Substitutions in a nanobody against oyster sulfhydryl light chain

The target was the sulfhydryl light chain of oysters (Ostreidae), possibly a single domain of the protein. Its site was largely helical, with both nonpolar and charged side chains.

Target sequence: MANKLVKTEAAWEKFFEKADVNSDGSVSIDELKHILTVEYNQKLSDREIAEMFRDIDKNGDGQITKEEFLSEMMKTERKTAVKEAFQKIDKSGDGKLQKAEVAAAMRDIGHFTEEEIDKMIKKADKNNDGVIDLEEFEKEVY

Starting nanobody (VHH): EVQLVESGGGVVQPGGSLRLSCVASRINFLFHTMAWYRQTPGNQRDWLATINFPGDTDYADSVKGRFTVSRDNAKNTVYLQMNSLRPEDTALYYCRDFNKDYWGQGTLVTVSS

Modelled complex:
Amino acid sequence: MANKLVKTEAAWEKFFEKADVNSDGSVSIDELKHILTVEYNQKLSDREIAEMFRDIDKNGDGQITKEEFLSEMMKTERKTAVKEAFQKIDKSGDGKLQKAEVAAAMRDIGHFTEEEIDKMIKKADKNNDGVIDLEEFEKEVY
Amino acid sequence: EVQLVESGGGVVQPGGSLRLSCVASRINFLFHTMAWYRQTPGNQRDWLATINFPGDTDYADSVKGRFTVSRDNAKNTVYLQMNSLRPEDTALYYCRDFNKDYWGQGTLVTVSS
């Protein structure tokens, strides 16, 4: 099965590279406004773009580095990928899955090491019975 | 403020096709993962498909090969193309912002002869 998050990260990297028109490794508010206007036909007020920029530019220095951008986008992509994966495997809808099923789904997502998977599952399987409550598990990922 | 509005539902014969639309009122949906769900009376909402900003998709087994999710980011619109419709596809179809858990109000699809 394909590693969805690896493909998704590459696509976000391509977006950043397009936005970084001077190739200096960072994106200004004007560069972000430019690509959204040109490629995505968005008509943004100065307030709207400033709000979007601030959500990504966590240190507030007026520049978004590639690392900051990818970190923020992939944090969100990990959350939605986990939610999607559990929708696919919880066919009964009872929110209870075997830890092996959860672990396999997380490997398929990518961007999780085996150590991360083991830690998250151990935290979620508090009674050590091998059954994961999805509501509790989502809290550990987020 | 944030609104997700589904449209395109209606009555169609078995084997027919419909295209649903979901329009978002704000740009901040642009970078989000969007999803389609459906619901029959007395049951939970069933996940059908997701699509993220770069265009990566995934599907529930029950609709894979028959339904296609796509997006037009310039229009802030997500689509669900439904082909080879069956009576069991009759449901209220919802759009969801998967990042923020916002839901639309739904559009009804009825598949009957």
């Amino acid at each position: 099965m394909a590693n969805k998050l690896v493909k998704t990260e590459a696509a976000w990297e391509k977006f950043f590279e397009k936005a970084d028109v001077n190739s200096d490794g960072s994106v200004s508010i004007d560069e972000l406004k430019h690509i959204l206007t040109v490629e995505y036909n968005q008509k943004l007020s100065d307030r709207e773009i400033a709000e979007m920029f601030r959500d990504i530019d966590k240190n507030g220095d007026g520049q978004i580095t590639k690392e900051e951008f990818l970190s923020e986008m992939m944090k969100t992509e990990r959350k939605t990928a986990v939610k999607e994966a559990f929708q696919k495997i919880d066919k009964s809808g009872d929110g209870k899955l075997q830890k092996a099923e959860v672990a396999a789904a997380m490997r398929d997502i990518g961007h999780f090491t085996e150590e991360e998977i083991d830690k998250m599952i151990k935290k979620a399987d508090k009674n050590n019975d091998g059954v994961i409550d999805l509501e509790e598990f989502e809290k550990e990922v987020y | 403020e944030v609104q997700l509005v589904e449209s395109g539902g209606g009555v169609v014969q078995p084997g027919g096709s419909l295209r649903l639309s979901c329009v978002a009122s704000r740009i901040n949906f642009l970078f989000h993962t969007m999803a389609w769900y459906r619901q029959t009376p007395g049951n939970q909402r069933d996940w059908l498909a997701t699509i993220n900003f770069p265009g990566d998709t995934d599907y529930a087994d029950s609709v894979k090969g028959r339904f296609t999710v796509s997006r037009d980011n310039a229009k802030n619109t997500v689509y669900l193309q439904m082909n080879s419709l069956r009576p069991e596809d009759t449901a209220l179809y919802y759009c969801r912002d998967f990042n923020k858990d916002y839901w639309g109000q739904g559009t009804l699809v009825t598949v009957s002869s």

All structures and changes in binding described here came from computer prediction, not measurement. Residues are numbered sequentially along each chain, not by an antibody scheme. Each round altered the incumbent, the best design up to that point, and was compared with it.

1. With p.Pro54Phe/p.Phe98Asn, the modelled interaction got stronger. In CDR2, proline had touched the target's Ala11, whereas the larger phenylalanine also reached Trp12. In CDR3, Asn98 traded phenylalanine's contacts with target Thr80, Lys83 and Glu84 for a hydrogen bond to Thr80. The pose shifted, bringing binder Leu30 against target Leu36, Gln42 and Met52. Better nonpolar packing may have helped, but neither substitution was tested alone. This design became the incumbent.

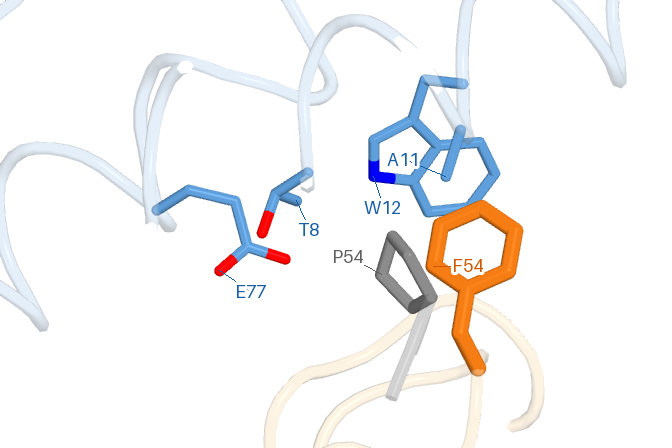
The p.Pro54Phe substitution near target Thr8, Ala11, Trp12 and Glu77, with the old side chain gray, the new one orange and target residues blue. Each close-up shows one of several predicted models, with close polar atoms joined by dashes; the description keeps to bonds found in a majority of the models.

2. The substitution p.Tyr59Val left the modelled interaction about the same. This CDR2 tyrosine had only grazed the target's Lys88, and valine made no lasting contact, suggesting that the position contributed little. The incumbent stayed.

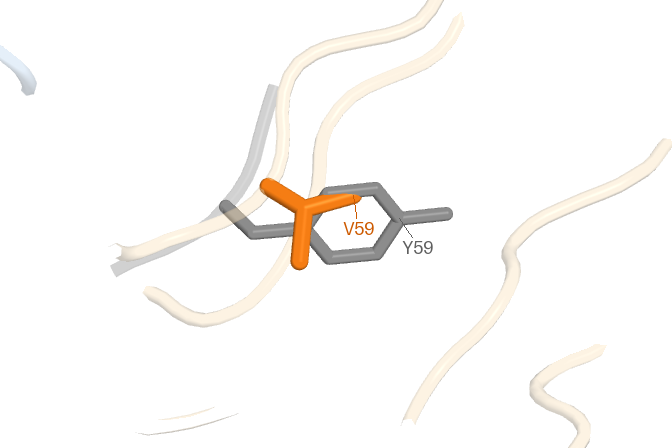
The p.Tyr59Val substitution, with no target residue near enough to be drawn.

3. After p.Leu30Ser/p.Arg96Thr, the modelled interaction was much weaker. Leu30 in CDR1 had rested against target Leu36, Gln42 and Met52, which the small, polar serine scarcely reached. Thr96 in CDR3 removed a positive charge near target Lys83 but made no stable contact. Lost hydrophobic packing was a plausible cause, though the arginine could also have mattered. Both substitutions were dropped.

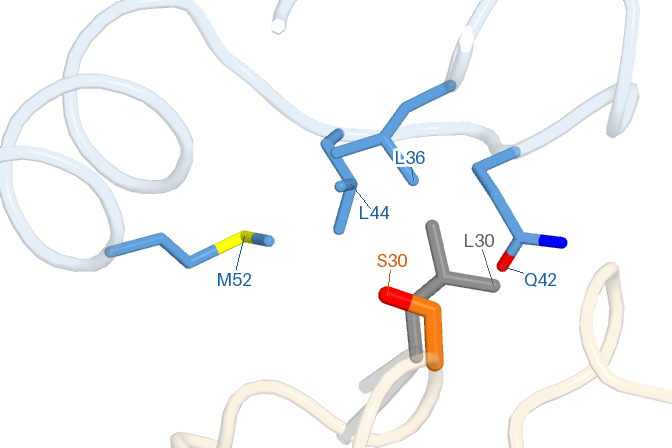
The p.Leu30Ser substitution beside target Leu36, Gln42, Leu44 and Met52.

4. Introducing p.Thr50Arg/p.Tyr59Gln made no appreciable difference to the modelled interaction. In CDR2, Arg50 replaced threonine's hydrogen bond to target Glu84 with a salt bridge, but also approached the positive Lys4. Gln59 had no steady partner, and binder Trp47 lost its packing against target Gln87 and Lys88. Gains and losses may have cancelled, and the incumbent was retained.

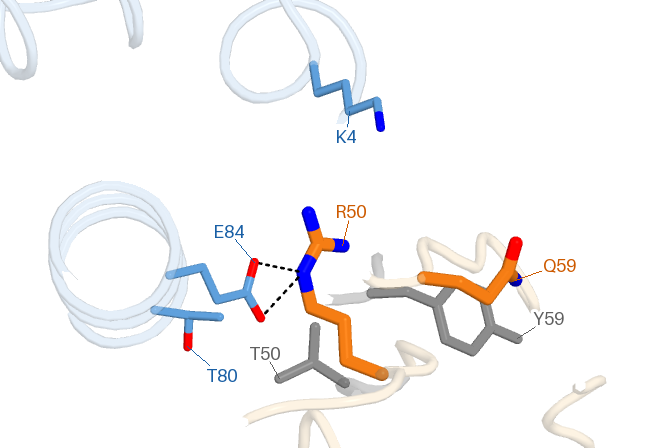
The p.Thr50Arg/p.Tyr59Gln substitutions, shown with target Lys4, Thr80 and Glu84.

5. The modelled interaction grew stronger with p.Asp58Thr. The CDR2 aspartate had formed salt bridges with target Lys4 and Lys88, but lay close to the equally negative Glu84. Neutral threonine hydrogen-bonded to Lys4 and packed against Glu84. Relief of that repulsion apparently outweighed the lost salt bridges, and this design became the incumbent.

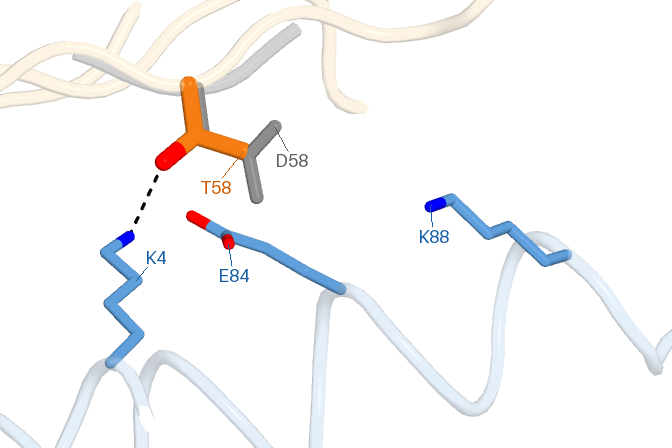
The p.Asp58Thr substitution among target Lys4, Glu84 and Lys88.

6. Combining p.Asn52Tyr/p.Asn99Leu made the modelled interaction far weaker. Asn52 in CDR2 had brushed target Thr8 and Glu77, while tyrosine hydrogen-bonded to Thr8 and packed against Ala11 and Trp12. In CDR3, Leu99 largely lost asparagine's contact with target Thr76. The pose moved, and binder Phe31 parted from target Leu36. The bulky tyrosine may have won its contacts by displacing the binder, although the leucine's share was unknown. Neither was kept.

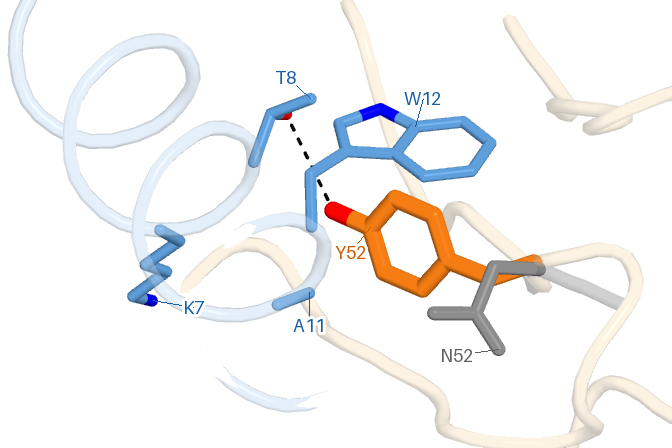
The p.Asn52Tyr substitution near target Lys7, Thr8, Ala11 and Trp12, with the old binder laid onto the new pose.

7. For p.Phe54Asp/p.Asn99His, the modelled interaction weakened sharply. Previously, Phe54 had packed against target Ala11 and Trp12, and Asn99 against Thr76. The variant could not be placed reliably, so its contacts were unknown. A charged aspartate would be expected to suit that nonpolar patch poorly, but histidine may have contributed. The incumbent remained.

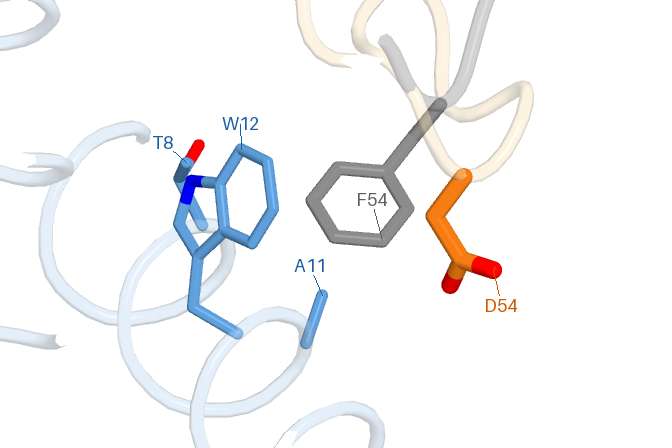
The p.Phe54Asp substitution with target Thr8, Ala11 and Trp12.

8. The pair p.Leu30Phe/p.Asn99Asp yielded a much weaker modelled interaction. Phe30 touched target Leu36, Gln42 and Met52, as leucine had, and Asp99 added a hydrogen bond to its existing contact with Thr76. Binder Phe31 lost touch with target Ile56. These modest changes did not explain so large a drop. The pair was discarded.

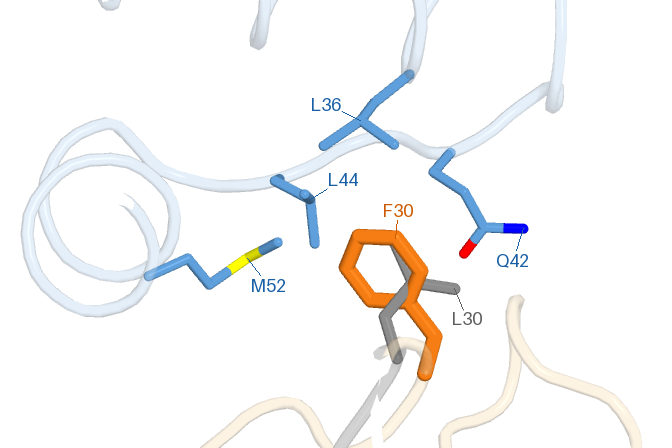
The p.Leu30Phe substitution beside target Leu36, Gln42, Leu44 and Met52.

9. With p.Thr58Ile, the modelled interaction got weaker. Isoleucine packed against target Lys4 and Glu84 but, lacking a hydroxyl, lost threonine's hydrogen bond to Lys4. Removing the charge was apparently only part of threonine's advantage, as these neighbours seemed to prefer a polar partner. Thr58 stayed.

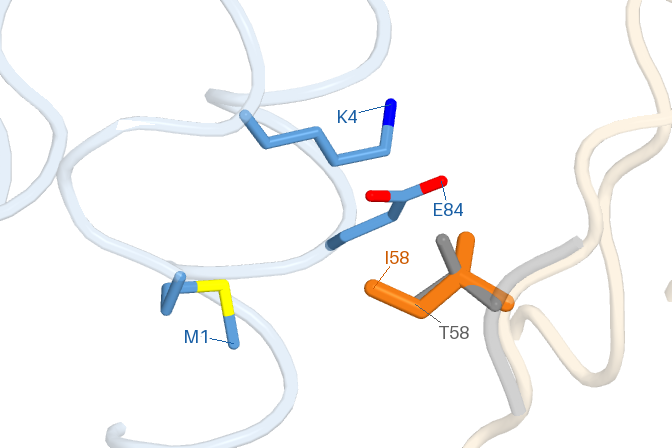
The p.Thr58Ile substitution near target Met1, Lys4 and Glu84.

10. The substitution p.Thr50Leu weakened the modelled interaction. Leucine gave up the hydrogen bond to target Glu84 and packed against Thr80 instead. Since arginine had been tolerated in round 4, a purely nonpolar side chain probably suited this spot beside a glutamate less well. The incumbent was unchanged.

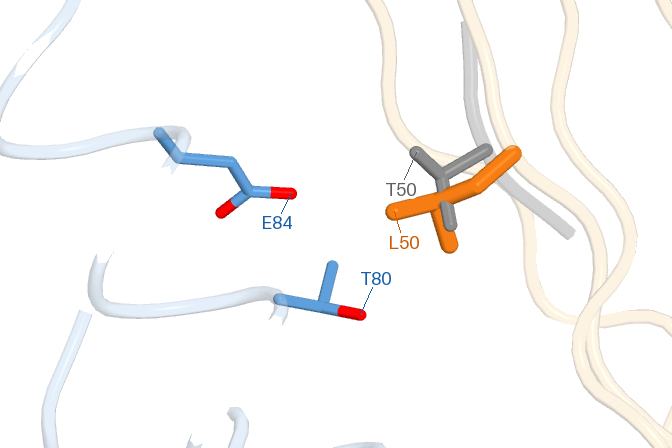
The p.Thr50Leu substitution next to target Thr80 and Glu84.

11. Under p.Phe31Tyr/p.Thr33Asp, both in CDR1, the modelled interaction became weaker. Phe31 had sat among target Trp12, Phe15, Leu32, Leu36, Met52, Ile56 and Met73. Tyrosine kept only the methionines and hydrogen-bonded to Asp55. Asp33 engaged target Thr76 and Thr80, which threonine had hardly touched, but brought negative charge near Glu77. Either a hydroxyl in the hydrophobic pocket or that repulsion could have been responsible. Neither substitution went forward.

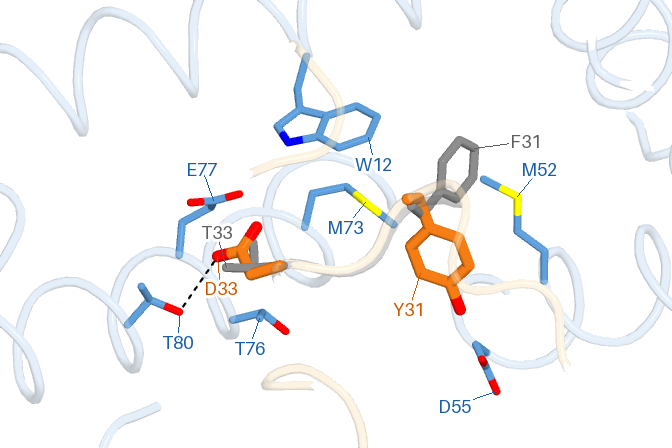
The p.Phe31Tyr/p.Thr33Asp substitutions with target Trp12, Met52, Asp55, Met73, Thr76, Glu77 and Thr80.

12. A stronger modelled interaction followed p.Phe31Leu/p.Asn98Asp. Of phenylalanine's partners, Leu31 kept only target Met52, so filling that pocket was apparently not essential. Asp98 swapped the hydrogen bond to target Thr80 for a salt bridge with Lys83, despite lying near Glu138. Binder Asn28 now engaged target Glu48 and Met52, and Leu30 reached Leu44, while Thr50 lost its bond to Glu84. The salt bridge and the resettled CDR1 may both have helped. This design became the incumbent.

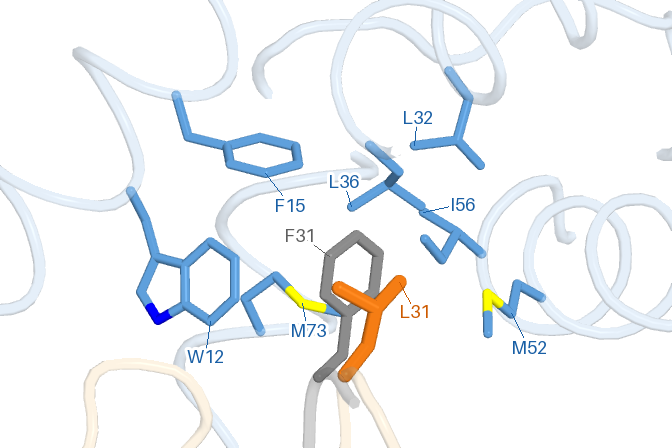
The p.Phe31Leu substitution amid target Trp12, Phe15, Leu32, Leu36, Met52, Ile56 and Met73.

13. With p.Leu30Ile/p.Thr58Asp, the modelled interaction turned far weaker. Isoleucine, which branches closer to the backbone, kept target Gln42 but lost Leu36, Leu44 and Met52. Asp58 formed salt bridges with target Lys4 and Lys88 and again sat beside Glu84. Poorer packing and repulsion were both possible causes, and the incumbent held.

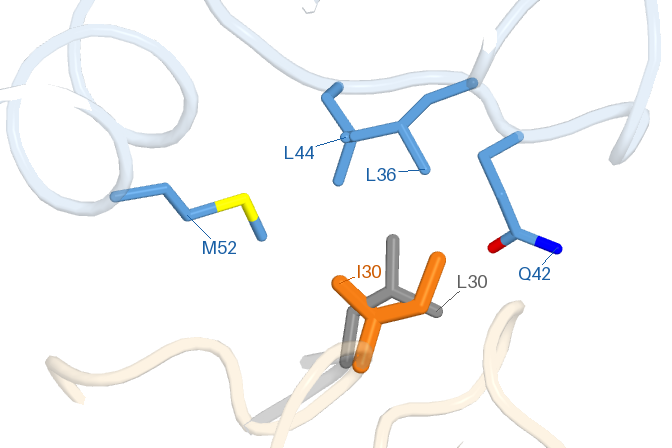
The p.Leu30Ile substitution beside target Leu36, Gln42, Leu44 and Met52.

14. On its own, p.Thr58Asp also made the modelled interaction much weaker. Aspartate paired with target Lys4 but lay near Glu84, and threonine's packing against Thr80 and Glu84 disappeared. As in round 13, binder Thr33 lost target Thr76, and binder Arg45 lost its salt bridge to Glu135. Aspartate was thus enough to cause a large drop, leaving the cost of Ile30 unresolved. Thr58 was retained.

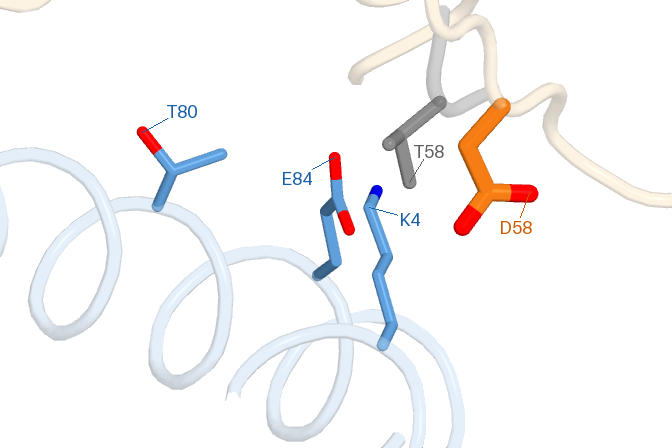
The p.Thr58Asp substitution among target Lys4, Thr80 and Glu84.

15. The CDR3 pair p.Asp98Asn/p.Lys100Tyr gave a weaker modelled interaction. Asn98 returned to hydrogen bonding with target Thr80, giving up the salt bridge to Lys83. Tyr100 merely packed against target Asp55, with which lysine had formed a salt bridge. Losing these charge pairs probably mattered, though their separate effects were unknown. The incumbent stayed.

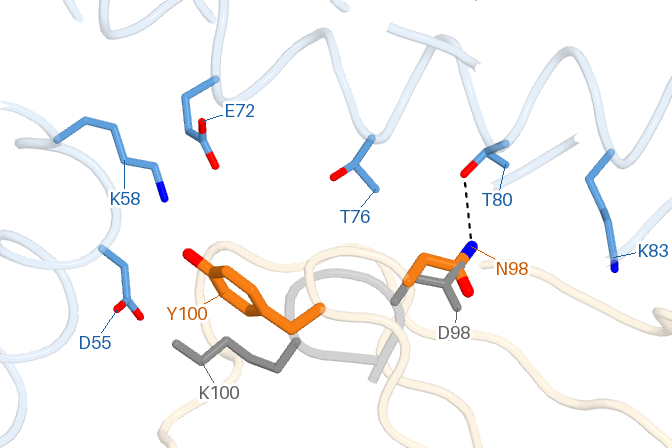
The p.Asp98Asn/p.Lys100Tyr substitutions with target Asp55, Lys58, Glu72, Thr76, Thr80 and Lys83.

The best design overall came from round 12 and differed from the start by p.Phe31Leu/p.Pro54Phe/p.Asp58Thr/p.Phe98Asp. Its modelled interaction was far stronger than the starting nanobody's, and its interface was predicted with confidence.

Final sequence: EVQLVESGGGVVQPGGSLRLSCVASRINFLLHTMAWYRQTPGNQRDWLATINFFGDTTYADSVKGRFTVSRDNAKNTVYLQMNSLRPEDTALYYCRDDNKDYWGQGTLVTVSS

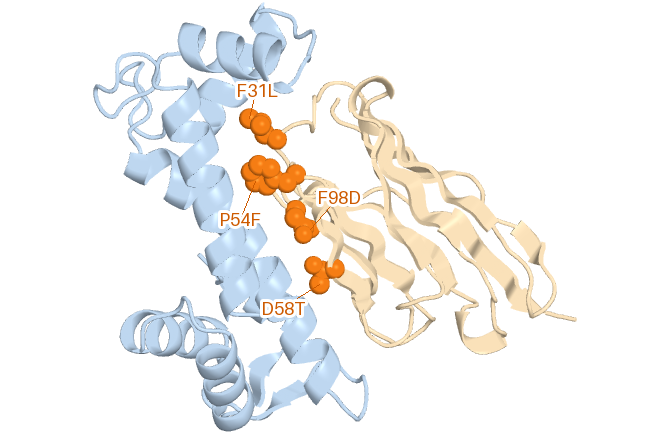
The whole final complex, with the target pale blue, the binder pale orange and side chains that differ from the start as orange spheres.

On the target's nonpolar surface, the predictions favored hydrophobic binder residues: Leu30 against Leu36, Leu44 and Met52, Leu31 against Met52, and Phe54 against Ala11 and Trp12, beside the unaltered Phe53. On its charged surface, they favored Asp98 opposite Lys83 and Lys100 opposite Asp55. These preferences all rested on paired substitutions. The clearest evidence concerned binder position 58, where a small, neutral hydrogen-bonding side chain did best between target Lys4 and Glu84. Position 50 preferred threonine to leucine, while position 59 tolerated change.

The predictions argued against aspartate or isoleucine at binder position 58 and leucine at 50. Less directly, they discouraged replacing Leu30 or Asn99, adding bulk at 52, or placing negative charge at 33 or 54. A new salt bridge was no guarantee of a predicted gain when a like charge lay nearby.